Engineer: The target is a cold-shock domain family protein from Enterococcus, possibly just one domain of it. The site lies mostly on its beta strands, with a few loop residues. The binder is a nanobody, numbered sequentially rather than by an antibody scheme.

Target sequence: MKTGTVKSFNHKRGYGFIIAEDGSEIFVHQTGICMPGFRKLLEGQAVEYETAEYEGRTKAVNVTVIE

Starting nanobody: QVQLQESGGGLVQPGGSLRLSCAASGFTFSDDAMYWVRQAPEKGLEWVSTILSKTGQGYYKDSVKGRFTVSRDNAKNTLYLQMNSLKPEDAAQYYCAKRDEERDPYPRGPNNFDYRGQGTQVTVSS

Predicted complex (target, then binder):
């Protein structure tokens, strides 16, 4: 489980980016967010997440907002 | 057209301070996260800091935490980096940078930026 910060989330397109500890940015699709009901993130939120590989690309999965 | 112009570099003693500035134009500065990166001779580009657009929160490479402070003035379209307690290993060409927020949503590496300025030199010597 890794920690990061939400850089941005495009509510209409359903994706955003998380700032990793090394300054890299990791794509997150709304389906990778672990929250029932609605799946969106807000700039500056602290998150926990895992990485997954899909077609040679890295994305964030199991994303959970932490306080 | 995106334009970024860094300034404020110079020669400083170890333990000294400098404040870098970056004048931005050609885009809506207040909408974008901004970055400081640096490059020492014969080395690759190194991420230093990120500052978010809305919250203004700064994030830092571990080796500069507690010594560097990133800030922005959206009214002046200017990005700042306050560098304190400078060490010889901080000597580098410093660039402000941004990523194209409208690009393809593929993952980005820590040293992959779409735009940067010409840079400003920071030299730390006894």
């Amino acid at each position: 489980m890794k920690t990061g910060t939400v850089k941005s989330f495009n509510h209409k397109r359903g994706y955003g980016f998380i700032i990793a500890e090394d300054g890299s940015e990791i794509f997150v699709h709304q389906t990778g967010i672990c929250m029932p009901g609605f799946r969106k993130l807000l700039e500056g939120q602290a998150v926990e997440y895992e990485t997954a590989e899909y077609e040679g690309r890295t994305k964030a999965v199991n994303v959970t907002v932490i306080e | 057209q995106v334009q970024l112009q860094e300034s404020g570099g110079g020669l400083v003693q170890p333990g000294g301070s400098l404040r870098l500035s970056c004048a931005a134009s050609g885009f809506t500065f207040s909408d974008d996260a901004m970055y400081w990166v640096r490059q020492a001779p014969e080395k690759g580009l190194e991420w230093v800091s990120t500052i978010l657009s809305k919250t203004g929160q700064g994030y830092y490479k571990d080796s500069v935490k507690g010594r560097f402070t990133v800030s922005r003035d959206n009214a002046k379209n200017t990005l700042y980096l306050q560098m304190n307690s400078l060490k010889p290993e901080d000597a580098a060409q410093y660039y402000c940078a941004k990523r194209d927020e409208e690009r393809d949503p593929y993952p980005r590496g820590p040293n992959n930026f779409d735009y940067r300025g010409q840079g400003t030199q920071v030299t730390v010597s006894s």

How do they meet?

Analyst: All structures and outcomes here are model predictions, not experimental findings. The binder's CDR1 reaches target Lys7 and Glu25, CDR2 gathers around target Glu43, and CDR3 lies across the strands. Each design is compared with the reference, the best so far.

Engineer: Replacements are always in the binder. Take p.Leu52Ile/p.Lys54Asn/p.Pro105Val. In CDR2, Leu52 touches target Lys7 and Glu43, and Lys54 makes a backbone hydrogen bond to that glutamate. In CDR3, Pro105 rests on target Tyr15 and Phe27.

Analyst: Predicted binding is essentially unchanged, so the start remains the reference. Ile52 and Asn54 keep the old contacts, while Val105 only grazes target Phe17. Isoleucine resembles leucine, and a backbone bond can survive a side-chain swap, which probably explains the tolerance in CDR2.

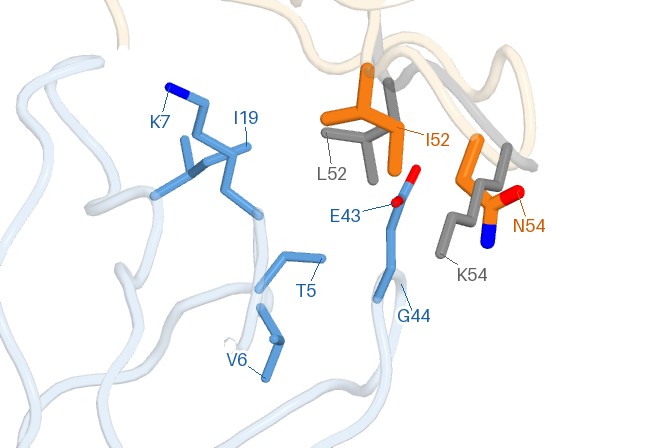
The replacements p.Leu52Ile/p.Lys54Asn near target Lys7 and Glu43, with old side chains gray, new ones orange and target residues blue. In every panel, a dashed line is a polar contact in that particular model; the text follows the consensus of the predictions, so the two can differ.

Engineer: What about p.Tyr35Phe/p.Lys54Arg/p.Arg108Leu? Tyr35 in CDR1 hydrogen-bonds to target Lys7 and Glu25, Lys54 meets target Glu43, and Arg108 in CDR3 brushes target Glu25.

Analyst: This is predicted to weaken binding and is set aside. The nanobody cannot be placed reliably, so its new contacts are unknown. Losing the hydrogen-bonding hydroxyl of Tyr35 is a plausible cause, though the other replacements may contribute.

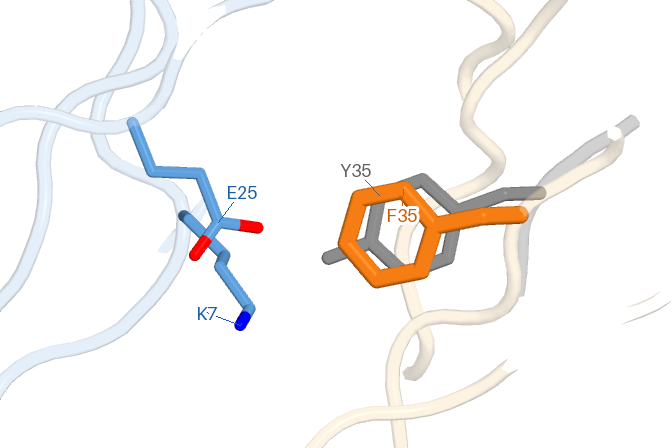
The replacement p.Tyr35Phe beside target Lys7 and Glu25.

Engineer: And p.Arg108Lys alone, at that light contact with target Glu25?

Analyst: Predicted binding stays about level, and the reference stands. Lys108 finds no lasting partner on the target, suggesting that arginine's particular head group adds little in this design.

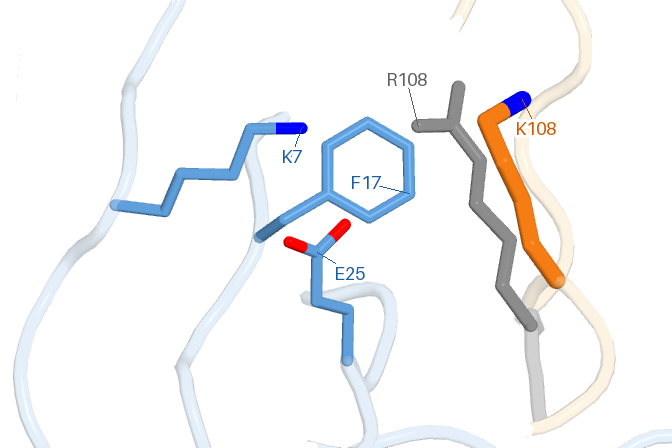
The replacement p.Arg108Lys with target Lys7, Phe17 and Glu25.

Engineer: How does p.Ser53Arg/p.Lys54Gln fare? Both old residues hydrogen-bond to target Glu43 from CDR2.

Analyst: There is no appreciable change in predicted binding, and neither is kept. Both new residues make backbone hydrogen bonds to target Glu43, and Arg53 adds a salt bridge to it. That charge pair may only repay the cost of shedding water and restraining a long side chain.

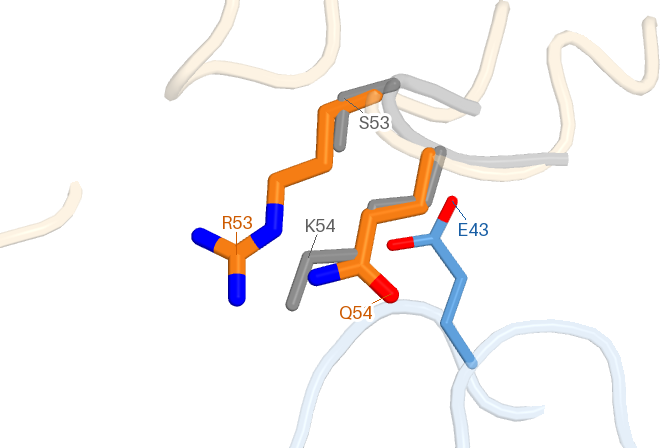
The replacements p.Ser53Arg/p.Lys54Gln around target Glu43.

Engineer: Consider p.Leu52Tyr/p.Pro105Ile/p.Pro110Gly. Leu52 lies against target Lys7 and Glu43, Pro105 against target Tyr15 and Phe27, and Pro110, also in CDR3, against target Ser24.

Analyst: Predicted binding is reduced, so the reference holds. No dependable binding arrangement emerges. Tyrosine might crowd position 52, or removing both prolines might loosen CDR3, but these effects cannot be separated.

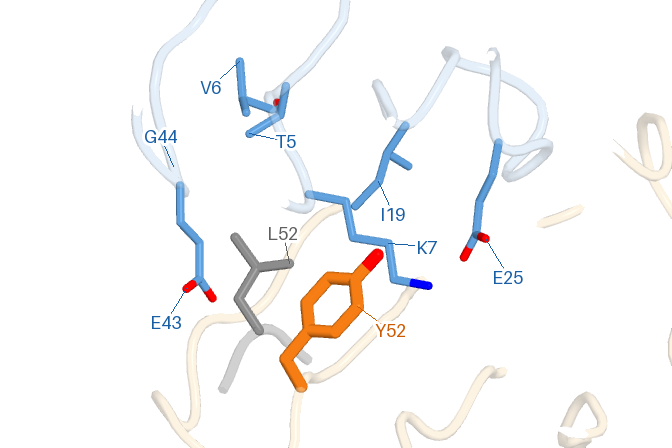
The replacement p.Leu52Tyr among target Lys7, Ile19, Glu25 and Glu43.

Engineer: What if the same positions, with the same original contacts, take p.Leu52Gln/p.Pro105Leu/p.Pro110Lys?

Analyst: That too is predicted to weaken binding and is dropped. Its placement is uncertain. Since position 105 tolerates valine, suspicion leans toward the polar residue at 52 or the loss of Pro110, without settling on either.

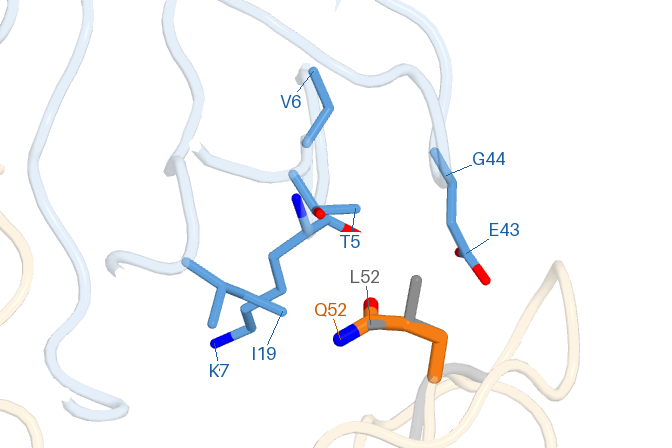
The replacement p.Leu52Gln, overlaid on the earlier design's pose, near target Lys7, Ile19 and Glu43.

Engineer: What does p.Pro105Gly do by itself? It removes the ring that meets target Tyr15 and Phe27.

Analyst: It leaves predicted binding much the same, and the start is still the reference. Gly105 only skims target Phe17 and Phe27. The proline's contact with the aromatic surface therefore seems dispensable.

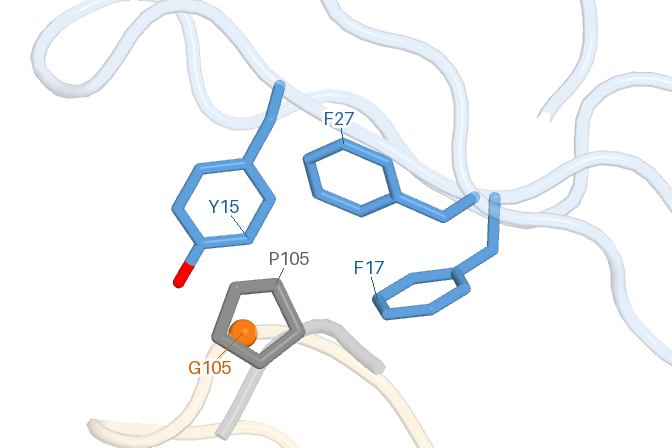
The replacement p.Pro105Gly facing target Tyr15, Phe17 and Phe27.

Engineer: Then p.Pro105Gly/p.Pro107Ser pairs that replacement with one at Pro107, which lightly touches target Glu25 and Thr58 from CDR3.

Analyst: The pair is predicted to strengthen binding and becomes the reference. Ser107 sits against target Ile26 and hydrogen-bonds to the backbone of target Phe27 and Thr58. Serine can donate hydrogen bonds where proline cannot, which suits an exposed strand backbone. Because Gly105 alone is neutral, Ser107 probably drives the gain, perhaps helped by the glycine's flexibility.

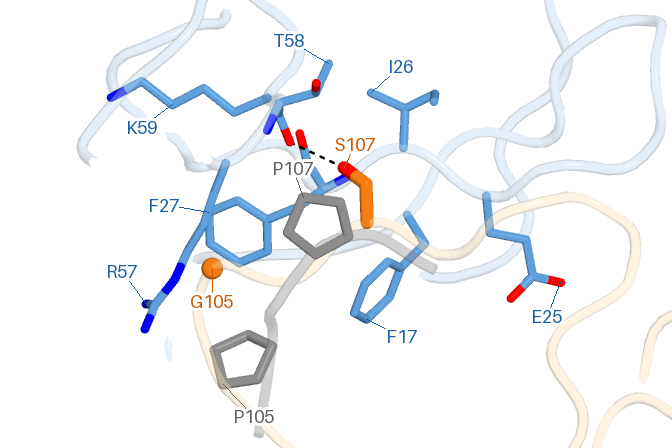
The replacements p.Pro105Gly/p.Pro107Ser with target Ile26, Phe27, Arg57 and Thr58.

Engineer: On that reference, what about p.Phe113Tyr? This CDR3 phenylalanine has no persistent target contact.

Analyst: Predicted binding is effectively unchanged, so Phe113 stays. Tyr113 does not engage the target either, and its added hydroxyl presumably has nothing there to reach.

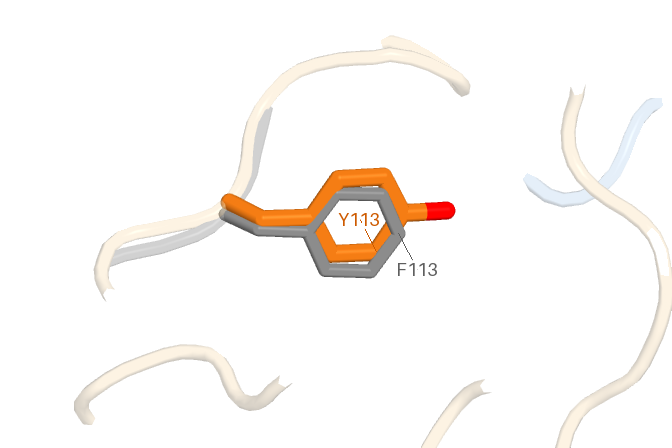
The replacement p.Phe113Tyr, with no target residue near enough to draw.

Engineer: And p.Tyr106Phe? In CDR3, Tyr106 leans on target Arg57 and now also hydrogen-bonds to it.

Analyst: The designs are about equal in predicted binding, and tyrosine is retained. Phe106 keeps the contact with target Arg57 but loses the hydrogen bond, which suggests that this bond contributes little.

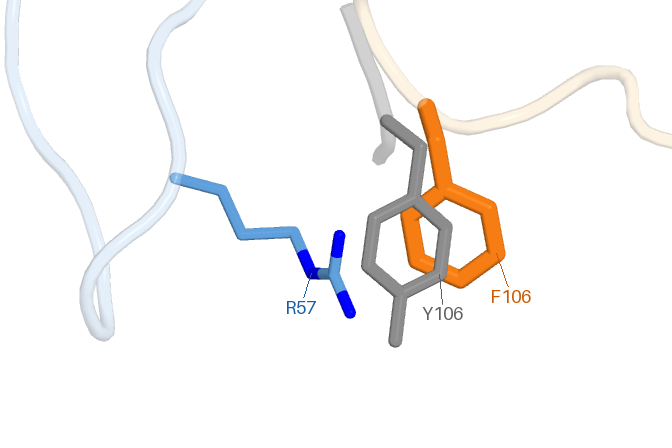
The replacement p.Tyr106Phe next to target Arg57.

Engineer: Next is p.Lys54Arg/p.Arg99Lys/p.Pro110Tyr. Lys54 contacts target Glu43, Arg99 in CDR3 forms a salt bridge with target Glu25, and Pro110 rests against target Asp22 and Ser24.

Analyst: Predicted binding is reduced, and none is carried forward. Arg54 and Lys99 preserve their predecessors' contacts, but Tyr110 lies on target Phe17, Glu25 and Phe27, and the nanobody shifts. Binder Ser107 loses its contact with target Ile26 and its bond to target Phe27, while binder Arg108 loses a backbone-to-backbone bond with target Glu25. The bulky tyrosine may pull CDR3 off the strand, though it is not tested alone.

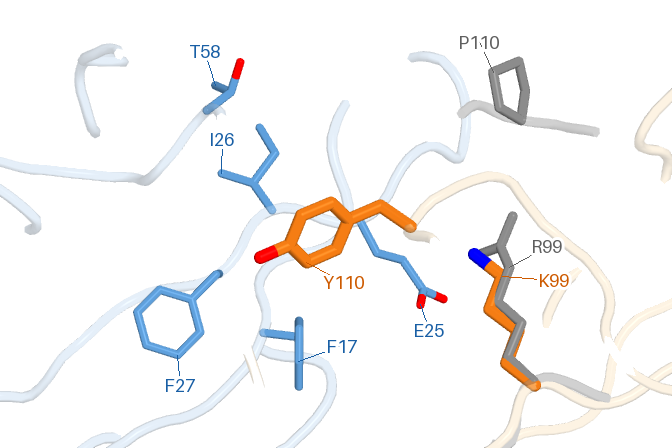
The replacements p.Arg99Lys/p.Pro110Tyr, with the old binder overlaid on the new pose, near target Phe17, Glu25 and Phe27.

Engineer: How about p.Ala33Ile/p.Gln57Lys/p.Tyr59Glu? Ala33 in CDR1 just reaches target Lys7. In CDR2, Gln57 has no stable target partner, and Tyr59 covers target Thr5 and Ile19.

Analyst: Predicted binding is improved, and all three enter the reference. Ile33 presses against target Lys7. Lys57 contacts target Thr5 and Gly44, bonding to the glycine's backbone, and Glu59 hydrogen-bonds to target Thr5. Elsewhere, binder Thr50 meets target Ile19, binder Asp104 meets target Phe27, and binder Glu102 forms a salt bridge with target Lys7. Fuller packing and new polar bonds probably help, but this design cannot apportion the credit.

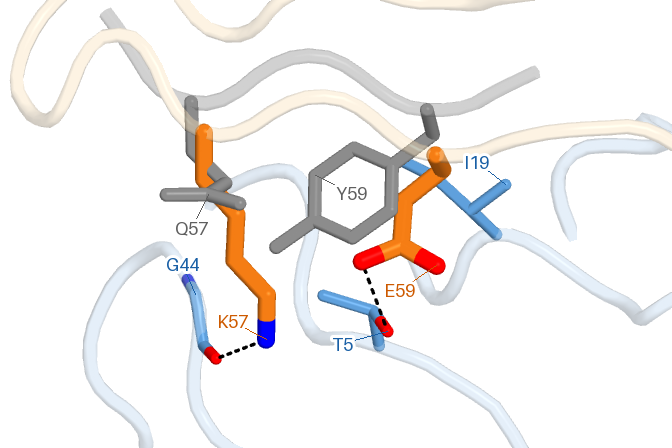
The replacements p.Gln57Lys/p.Tyr59Glu beside target Thr5, Ile19 and Gly44.

Engineer: What happens with p.Arg103Asn? Arg103, in CDR3, makes only glancing contact with target Phe17.

Analyst: It is predicted to weaken binding greatly, so arginine stays. Asn103 settles against target Phe17, and some contacts appear elsewhere, but binder Tyr35, Leu52 and Lys57 lose their packing against target Glu25, Lys7 and Thr5, respectively. The local contacts do not explain so large a drop. Arginine may support the loop's shape or the charge balance near an acidic site.

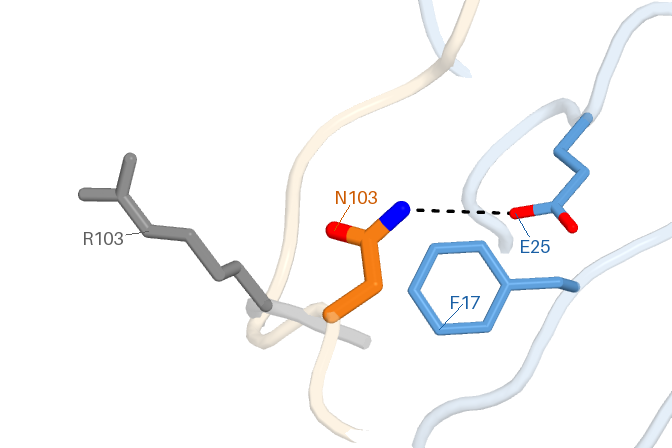
The replacement p.Arg103Asn near target Phe17 and Glu25.

Engineer: And its neighbor, with p.Glu102Asp? Besides the salt bridge to target Lys7, Glu102 hydrogen-bonds to target Ser8 and touches target Phe17.

Analyst: This is predicted to strengthen binding, making it the new reference. Asp102 keeps the salt bridge and the contact with target Phe17, yet loses the bond to target Ser8 and sits near the like-charged target Glu25. Binder Leu52 also loses contact with target Lys7. The contacts do not account for the gain, although a shorter side chain may cost less to hold in place.

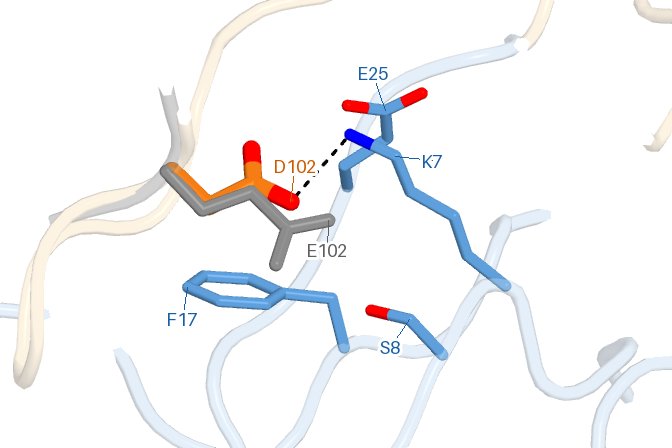
The replacement p.Glu102Asp with target Lys7, Ser8, Phe17 and Glu25.

Engineer: Take p.Leu52Trp/p.Asp102Asn/p.Arg108Trp. Leu52 touches target Glu43, Asp102 pairs with target Lys7, and Arg108 bonds backbone to backbone with target Glu25.

Analyst: Predicted binding is sharply reduced, and the reference is kept. There is no trustworthy arrangement to inspect. Asparagine removes the charge needed for the salt bridge, and either tryptophan might be too large, so several causes are possible.

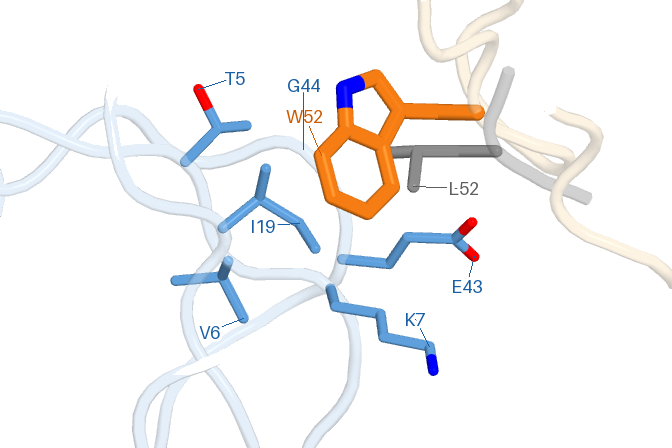
The replacement p.Leu52Trp among target Lys7, Ile19 and Glu43.

Engineer: What about p.Glu59Tyr? It restores the starting residue where Glu59 touches and hydrogen-bonds to target Thr5.

Analyst: The reversal is predicted to weaken binding, so Glu59 remains. Tyr59 touches target Thr5 without the hydrogen bond, and binder Lys57 loses its packing against target Thr5 and Gly44. This isolates a contribution from glutamate, which likely both bonds to the target and helps position the nearby lysine.

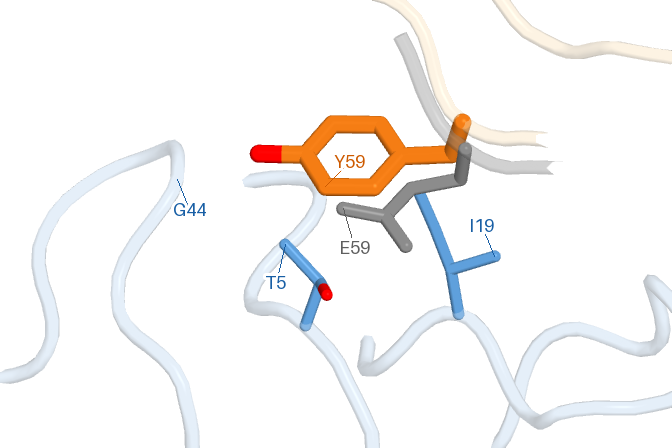
The replacement p.Glu59Tyr near target Thr5, Ile19 and Gly44.

Engineer: And p.Leu52Asn/p.Ser53Tyr/p.Arg103Gly? Leu52 rests on target Glu43, Ser53 makes a backbone hydrogen bond to it, and Arg103 grazes target Phe17.

Analyst: Predicted binding is greatly reduced, and the design is discarded. It has no reliable placement on the target. Losing Arg103 is a reasonable suspect, given the result with asparagine there, but the CDR2 replacements could also matter.

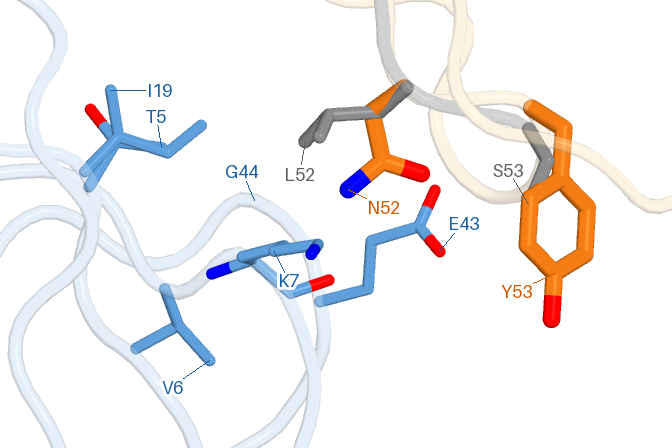
The replacements p.Leu52Asn/p.Ser53Tyr, overlaid on the earlier design's pose, near target Lys7, Glu43 and Gly44.

Engineer: Which design is best overall?

Analyst: The one carrying p.Ala33Ile/p.Gln57Lys/p.Tyr59Glu/p.Glu102Asp/p.Pro105Gly/p.Pro107Ser. Its predicted binding is greatly improved over the start, though confidence in the modelled interface is moderate.

Its sequence is: QVQLQESGGGLVQPGGSLRLSCAASGFTFSDDIMYWVRQAPEKGLEWVSTILSKTGKGEYKDSVKGRFTVSRDNAKNTLYLQMNSLKPEDAAQYYCAKRDEDRDGYSRGPNNFDYRGQGTQVTVSS

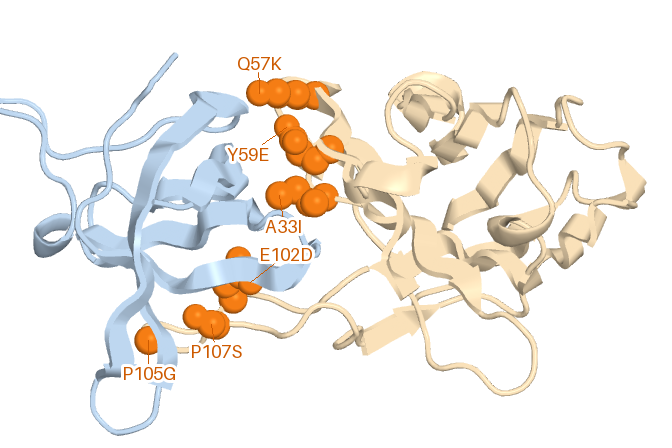
The whole final complex, with the target pale blue, the binder pale orange and side chains that differ from the start as orange spheres.

Engineer: What does this target want from a binder?

Analyst: The predictions favor a CDR3 that hydrogen-bonds to the target's strand backbone. That means a small hydroxyl-bearing serine at 107, accompanied by Gly105, to reach target Phe27 and Thr58, with the backbone of residue 108 meeting target Glu25. They also favor a short acid at 102 opposite target Lys7, glutamate at 59 opposite target Thr5, and arginine at 103 despite its scant contact. Binder Ile33 and Lys57 add contacts, though neither is tested alone.

The favored designs keep binder Tyr35 and Arg99 as polar partners for target Glu25, and backbone hydrogen bonds between CDR2 and target Glu43. Binder positions 53, 54 and 105 allow some variety, and 106 can do without its hydroxyl.

The predictions argue against replacing Arg103 or returning to tyrosine at 59. More tentatively, because the evidence comes from combined replacements, they discourage aromatic or polar residues at 52, where leucine and isoleucine both fit, and the removal of Pro110 or the hydroxyl of Tyr35.